Fitting a minibinder to a DJ-1/PfpI family protein

This site poses a problem of mixed chemistry. The target, a DJ-1/PfpI family protein from Pseudomonas aeruginosa, presents a helical surface on which greasy side chains lie beside charged ones, with loops around the edges. A binder has to cover the nonpolar part while leaving the polar groups either a partner or access to water. Ours is a 92-residue minibinder. All the structures and effects on binding described here come from computational prediction, with no laboratory test behind them.

The target sequence is: MPEPRLIACLIYPDVMSLDVTGPLQVFASANVERQRQGLPPFYRIQVLGERSEAVPSSAGIRICADLAWRDCPPESLDTLLVPGGLGVEAQTRNADLLAWLKAAEPCIRQLGSVCS

The starting binder is: SPPRPLTLKLLPIEAETGRVLGPILKVSSDDPDAAREAAKELNLPDDPNIRVLVVVLDADGNPEARTVTLAEARRLIRAFAADPDAAVRAFQ

The predicted pose of the binder on its target:
Amino acid sequence: MPEPRLIACLIYPDVMSLDVTGPLQVFASANVERQRQGLPPFYRIQVLGERSEAVPSSAGIRICADLAWRDCPPESLDTLLVPGGLGVEAQTRNADLLAWLKAAEPCIRQLGSVCS
Amino acid sequence: SPPRPLTLKLLPIEAETGRVLGPILKVSSDDPDAAREAAKELNLPDDPNIRVLVVVLDADGNPEARTVTLAEARRLIRAFAADPDAAVRAFQ
């Protein structure tokens, strides 16, 4: 049985929640339809943050990161989504995150939306 | 069991920001009006910064995902409306 393809979404404080949930729901809908037909999930969805914790969005809801991005091997990714939001500028100053993003780029089948 | 409908899911995104520009659109081979409704929702400015996240689901339940241009997404909807099997095979 092939392993599910990993769809990861990076979140950060003041991320726009629609920009997280919209793309993720598109991938999740394929899993839902497969489940209805008795098939295993095709995608594995993970939310990545600075730490495995709840992160405030600009919509006023909190979104839980499943895991810290440092703990996600770049080579494991199929797709990496980088959503927009008010806090994105602060992330451009995070050198360790930017290095991780550079390492992930050649490993992934598909890079989703890229901010800044 | 009955044959699986072929489906598209589409989401317009502003590429530079990751900003979602509209609702998730569904086109299904068993819903004859869906392609027309989706085309209306993709009547957006001709802007190369608009990309469309597309996930197709084939008859075997195997998805394929790509981010395409707005023009490519519109062509895909028209092709799917005309011949969903051919459109899905060509996308894959």

In the starting model, the binder lays its strands across a target helix. Binder Leu11, Leu53 and Val55 between them cover target Gly22, Pro23, Val26 and Phe27. To one side, binder Pro63 rests against target Ala30, Phe42 and Tyr43. Elsewhere, a binder loop carrying Thr17 and Val20 reaches target Gly84, Leu18 and Asp19. Each candidate is made from the best design so far and compared with it, and every change refers to the binder.

We begin with A15S and G18A, a candidate predicted to bind less tightly than the starting design. Both changes lie in that binder loop. Ala15 grazes target Val114, whereas serine finds no steady partner. Gly18 lies lightly against target Asp19, Val82 and Gly84, and alanine shifts these glancing contacts to Asp19, Pro23 and Ser113. A new salt bridge between binder Lys26 and target Glu33 does not rescue the pair. The loop may need the small size or backbone freedom of glycine, but either change could be responsible. Neither is kept.

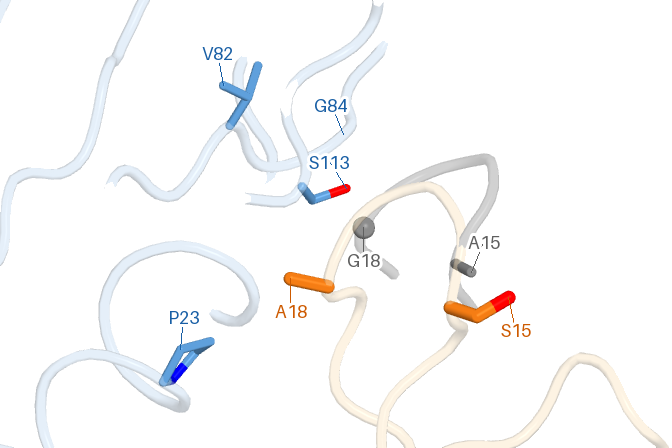
G18A and A15S near target Pro23, Val82, Gly84 and Ser113, with old side chains in gray, new ones in orange and target residues in blue. Throughout, dashed lines are the polar contacts of just the one model drawn; the text goes by what most predictions agree on, which may be fewer bonds.

With R78E, predicted binding is essentially unchanged. The position is on the binder's second helix, and neither arginine nor glutamate makes steady contact with the target. A charge reversal away from the interface apparently matters little here, and Arg78 stays.

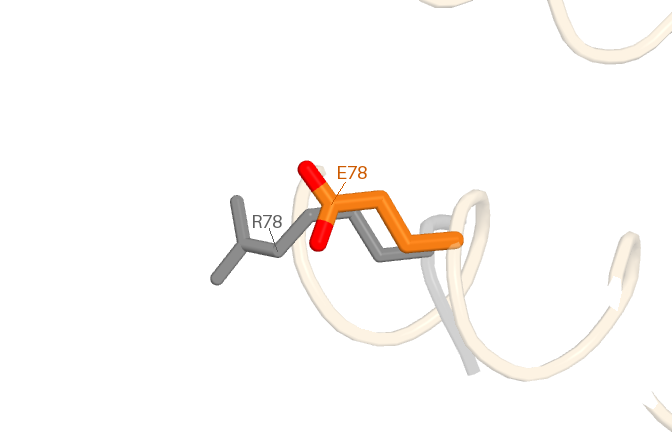
R78E, with no target residue close enough to be drawn.

Against the best design so far, L53V ranks far lower for predicted binding. Leu53 projects from the third strand onto target Pro23, Val26 and Phe27, and with valine the model cannot place the binder with confidence. Valine suits a strand and is still hydrophobic, but it is a carbon shorter and branches nearer the backbone. I infer that this patch needs the particular reach and shape of leucine, which we retain.

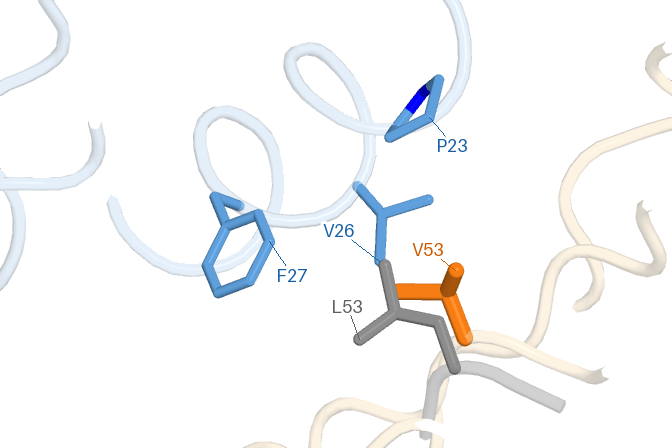
L53V beside target Pro23, Val26 and Phe27.

The candidate with G18P and V55I is expected to bind less tightly. Proline at loop position 18 packs against target Pro23, and isoleucine on the third strand adds target Ala30 to the Val26 and Phe27 that valine already covers. However, binder Thr17 loses its backbone hydrogen bond with target Gly84, and binder Lys9 trades its hydrogen bond to target Ser29 for a salt bridge with Glu33. A stiffened loop could explain the lost backbone bond, although the two changes cannot be separated. Both are dropped.

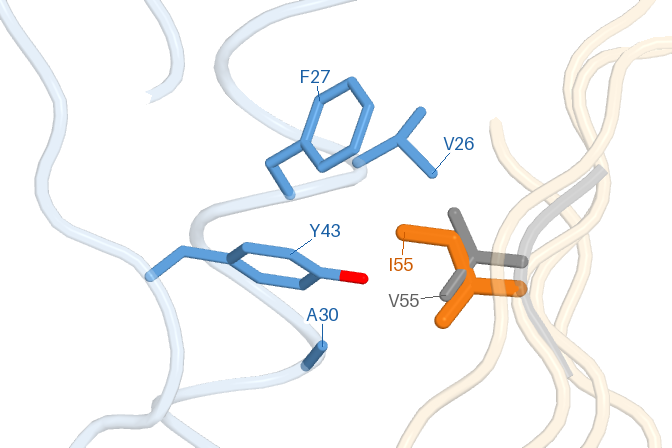
V55I among target Val26, Phe27, Ala30 and Tyr43.

After V20T, computed binding is reduced. In the binder loop, Val20 packs against target Leu18 and Pro23 and makes a backbone hydrogen bond to Asp19. Threonine preserves that bond and the Pro23 contact, and gains packing and a further hydrogen bond with Asp19, but it lets go of Leu18. The residues are almost the same shape, so this suggests that nonpolar contact with Leu18 is worth more than the new bond, which has to compete with water. Valine stays.

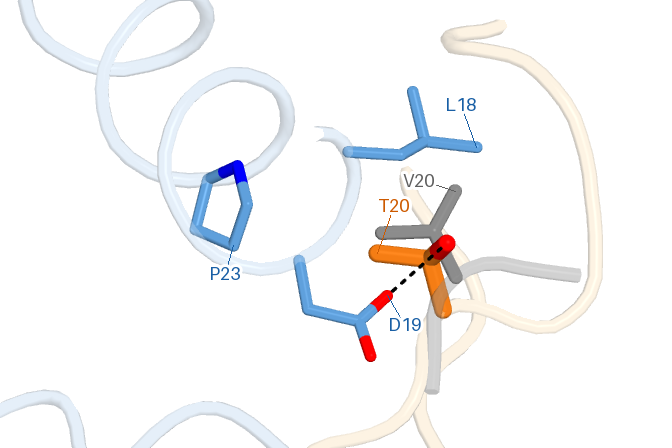
V20T next to target Leu18, Asp19 and Pro23.

Combining I13Y and L53Y puts the candidate far below the best design so far in predicted binding. Ile13, on the first strand, only brushes target Pro23 and Ser113, while Leu53 sits on the hydrophobic patch. With both tyrosines, no reliable arrangement of the complex emerges. A bulky ring with a hydroxyl may fit position 53 no better than the undersized valine does, but Tyr13 could equally be at fault. We keep neither.

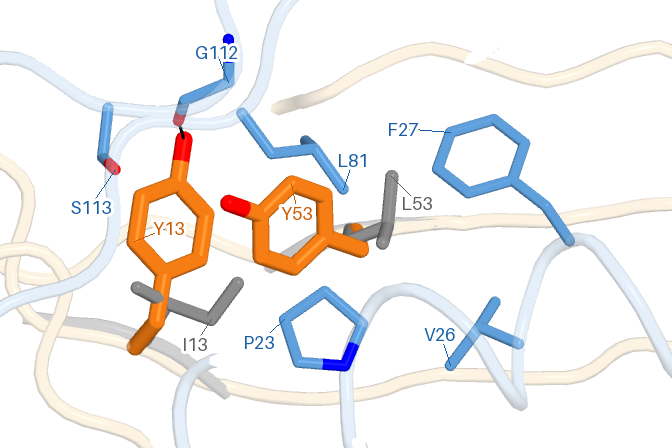
L53Y and I13Y with target Pro23, Val26, Phe27, Leu81, Gly112 and Ser113.

The candidate carrying K9F and T17S is predicted to bind more tightly. On the first strand, Lys9 touches and hydrogen-bonds to target Ser29. Phenylalanine gives up the bond and spreads over Ser29, Ala30 and Glu33, a stretch of helix whose small side chains plausibly leave room for a flat ring. Serine at loop position 17 keeps the backbone hydrogen bond with target Gly84. Binder Lys26 also gains a salt bridge with Glu33, and binder Leu57 picks up target Ala30 as Pro63 releases it. The ring is an attractive explanation, but neither change is tried alone. Both are carried forward in the new best design so far.

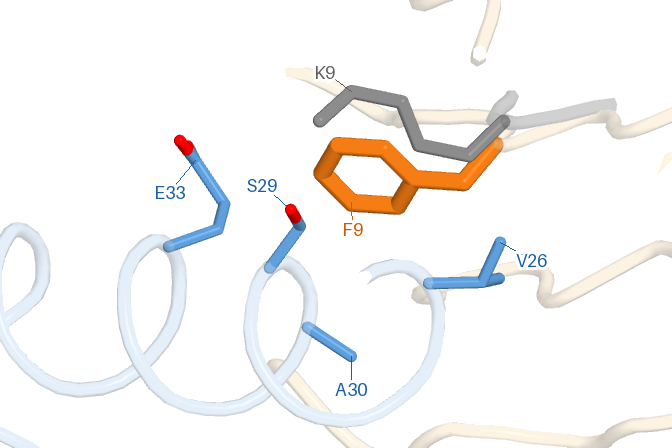
K9F against target Val26, Ser29, Ala30 and Glu33.

With T7R added, modelled binding weakens. Thr7, on the first strand, hardly reaches target Glu33, whereas arginine packs against it and forms a salt bridge. At the same time, binder Lys26 loses its own bridge to Glu33, and Phe9 loses contact with Ala30 and Glu33. The arginine seems to compete for a residue that is already engaged, swapping one ion pair for another at the cost of packing. Thr7 stays.

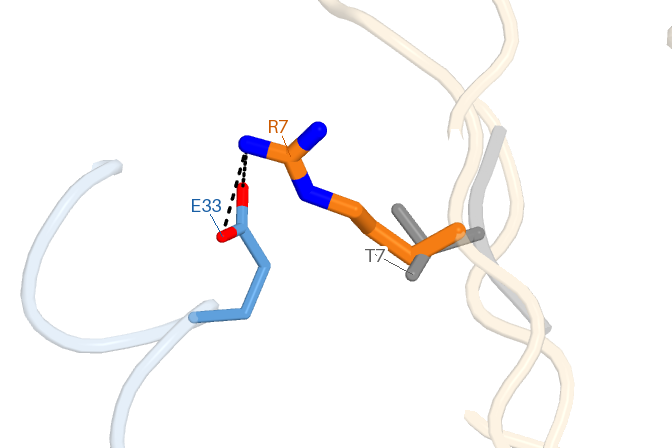
T7R beside target Glu33.

The pair D60E and E64A ranks about level with the best design so far for predicted binding. At loop position 60, either acid merely grazes target Leu39. Glu64, on the fourth strand, lightly touches target Tyr43 and Gln110, and alanine has no lasting contact. There seems to be little to gain or lose at these margins, and the changes are not adopted.

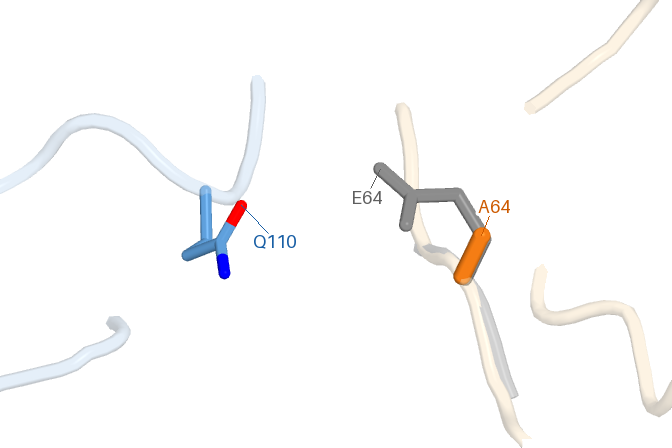
E64A near target Gln110.

The candidate with G18P and N62Q is expected to bind far less tightly. Beforehand, Gly18 just touches target Asp19 and Ser113, and Asn62 on the fourth strand just touches target Arg34. Afterwards the model has no convincing placement for the binder. Such faint contacts do not explain so large a loss. Every candidate that replaces Gly18 has fared worse, which hints at a need for room or flexibility there, though each also carries another change. This pair is discarded.

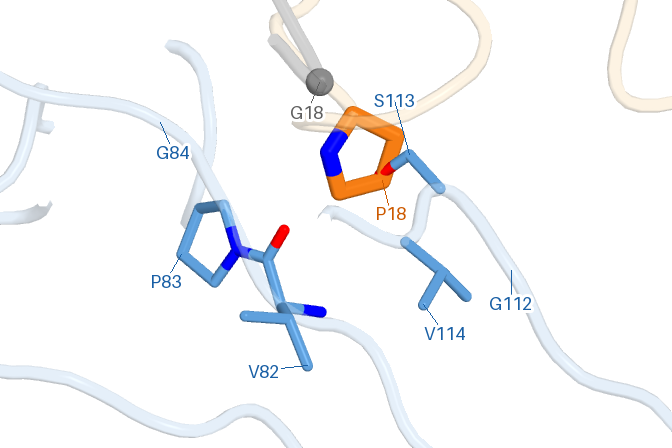
G18P laid onto the earlier design's pose, with target Val82, Pro83, Gly84, Gly112, Ser113 and Val114.

Following I24M, computed binding is much the same. Ile24 packs from a loop onto target Gln25 and Val26. The longer methionine keeps both and reaches Ser29, while binder Ile13 gains contact with target Val114. Perhaps the cost of ordering a flexible side chain offsets the added surface. Either hydrophobic residue appears acceptable, and we continue with isoleucine.

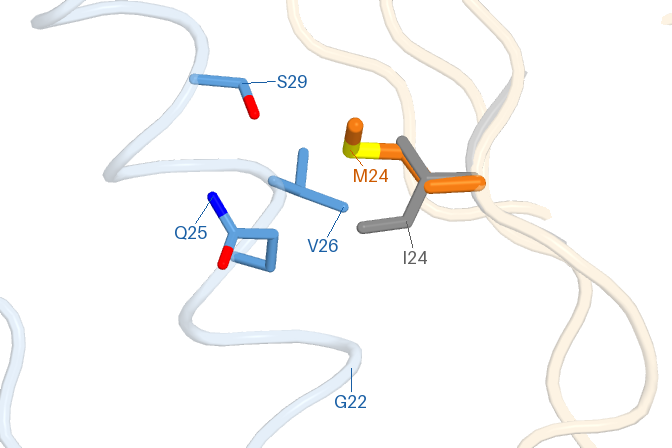
I24M alongside target Gly22, Gln25, Val26 and Ser29.

Together, P63R and A65V rank far lower for predicted binding. Both lie on the fourth strand, where Pro63 packs against target Phe42 and Tyr43 and Ala65 against Phe27. In the candidate the binder docks differently, with Arg63 on target Gln25 and Val65 on Ser29. Compact nonpolar residues presumably let this strand sit close to the aromatic rings, and a long charged side chain or extra branching could each spoil that fit. Both changes are set aside.

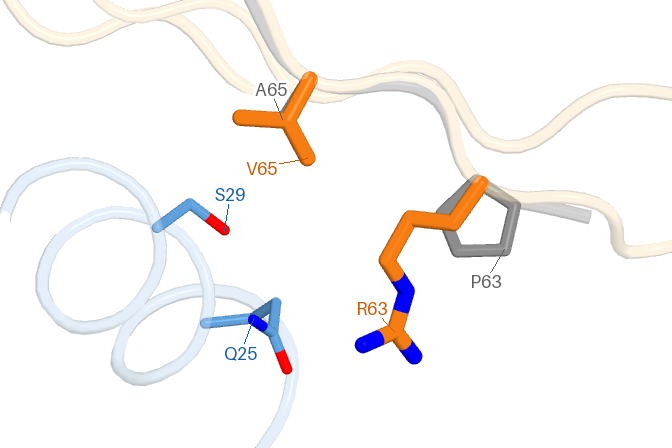
P63R and A65V with target Gln25 and Ser29, the old binder laid onto the new pose.

The V20P candidate is predicted to bind far more tightly. Like valine, proline packs against target Leu18, although it gives up the Pro23 contact and the backbone hydrogen bond to Asp19. Its neighbor, binder Arg19, now lies against target Met16, Leu18 and Asp19, while binder Leu57 loses target Ala30. Proline restricts the backbone, so my reading is that it holds the loop in a shape that presents Arg19 to the target. This also agrees with the threonine result, since keeping Leu18 covered seems to matter more than hydrogen bonding from position 20. V20P joins the best design so far.

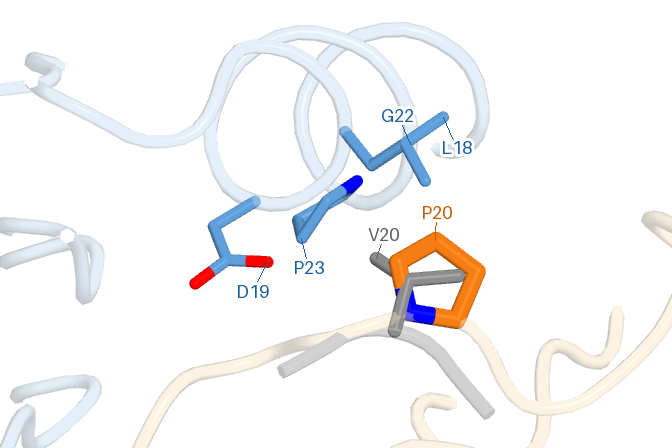
V20P near target Leu18, Asp19, Gly22 and Pro23.

With E16D and K26V, modelled binding falls sharply. In the loop, Glu16 makes a backbone hydrogen bond with target Cys115. On the second strand, Lys26 pairs with target Glu33, despite the like charge of target Arg36 nearby. The candidate adopts another pose, in which Asp16 skims target Phe42 and Val26 packs on target Leu111 and forms a backbone bond with Gly112. Losing the salt bridge may help unseat the binder, but the shorter acid cannot be cleared of blame. Neither change is retained.

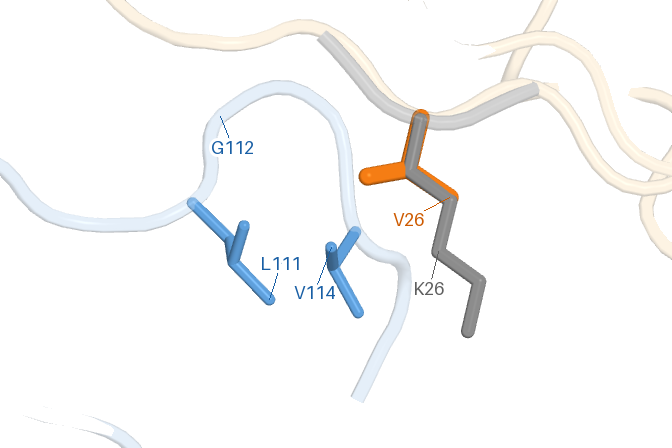
K26V with target Leu111, Gly112 and Val114, the old binder laid onto the new pose.

Compared with the best design so far, P63S ranks lower for predicted binding. Serine replaces the proline's packing on target Phe42 and Tyr43 with no steady contact at all, and the binder again changes pose. Because this change comes alone, it supports the idea that the rigid, nonpolar ring helps seat the fourth strand, a job for which neither serine nor arginine looks suited. Pro63 stays.

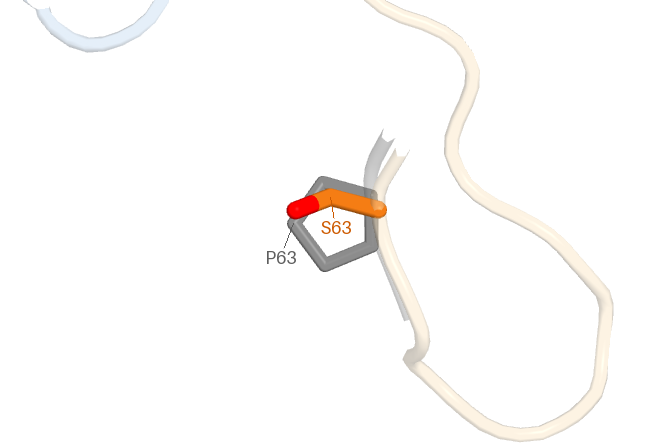
P63S with the old binder laid onto the new pose and no target residue close enough to be drawn.

The E16Y candidate is expected to bind about as tightly as the best design so far. The backbone hydrogen bond with target Cys115 disappears, and tyrosine only skirts target Val82, Cys115 and Ser116. That bond and the negative charge thus look dispensable, at least with tyrosine here. This points tentatively toward K26V as the cause of the earlier loss, although aspartate could have its own effect on the loop. We keep Glu16.

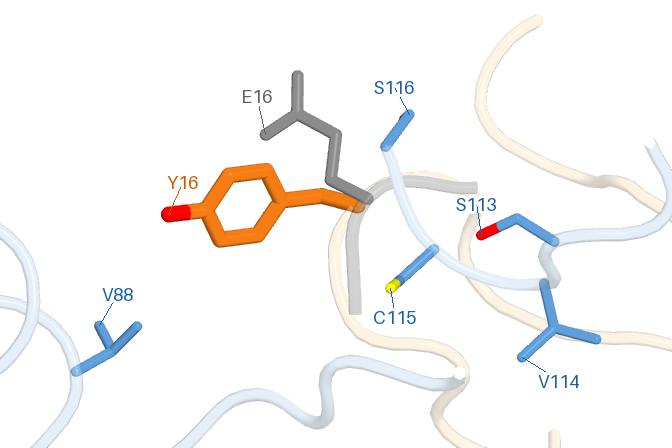
E16Y near target Val88, Ser113, Val114, Cys115 and Ser116.

The best design overall carries K9F, T17S and V20P. It is predicted to bind far better than the start, and its interface is modelled with confidence.

Its sequence is: SPPRPLTLFLLPIEAESGRPLGPILKVSSDDPDAAREAAKELNLPDDPNIRVLVVVLDADGNPEARTVTLAEARRLIRAFAADPDAAVRAFQ

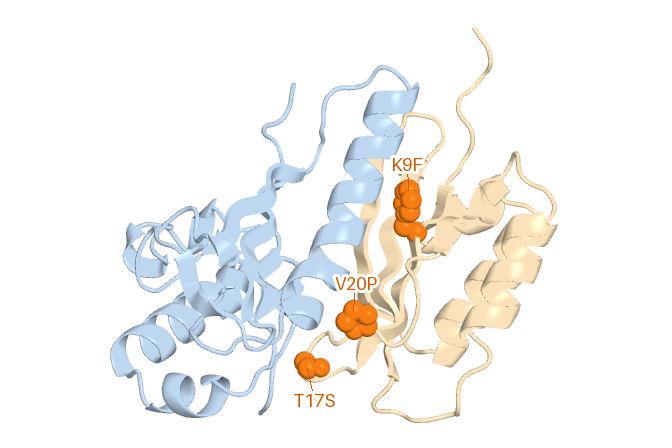
The final complex, with the target in pale blue, the binder in pale orange and the side chains that differ from the start as orange spheres.

For this target, the predictions favor a closely fitted hydrophobic center. Binder Leu11, Leu53 and Val55 cover the patch around target Pro23, Val26 and Phe27, with the clearest evidence for leucine at 53. Compact Pro63 and Ala65 meet the target's aromatic residues, Ile24 or methionine covers Gln25 and Val26, and Phe9, favored in combination with Ser17, lies over Ser29, Ala30 and Glu33. In the loop, the preferred arrangement has Ser17 bonded through its backbone to target Gly84, glycine at 18, Arg19 in a salt bridge with target Asp19, and proline at 20 against target Leu18. Binder Lys26 supplies the charged partner for target Glu33.

The predictions argue against shortening Leu53, putting polar side chains at 20 or 63, and adding a rival for Glu33 at position 7. They also advise caution in replacing Gly18 or Lys26, or putting tyrosines at 13 and 53, though that evidence comes from paired changes. An added hydrogen bond or salt bridge is not favored here when it costs existing packing.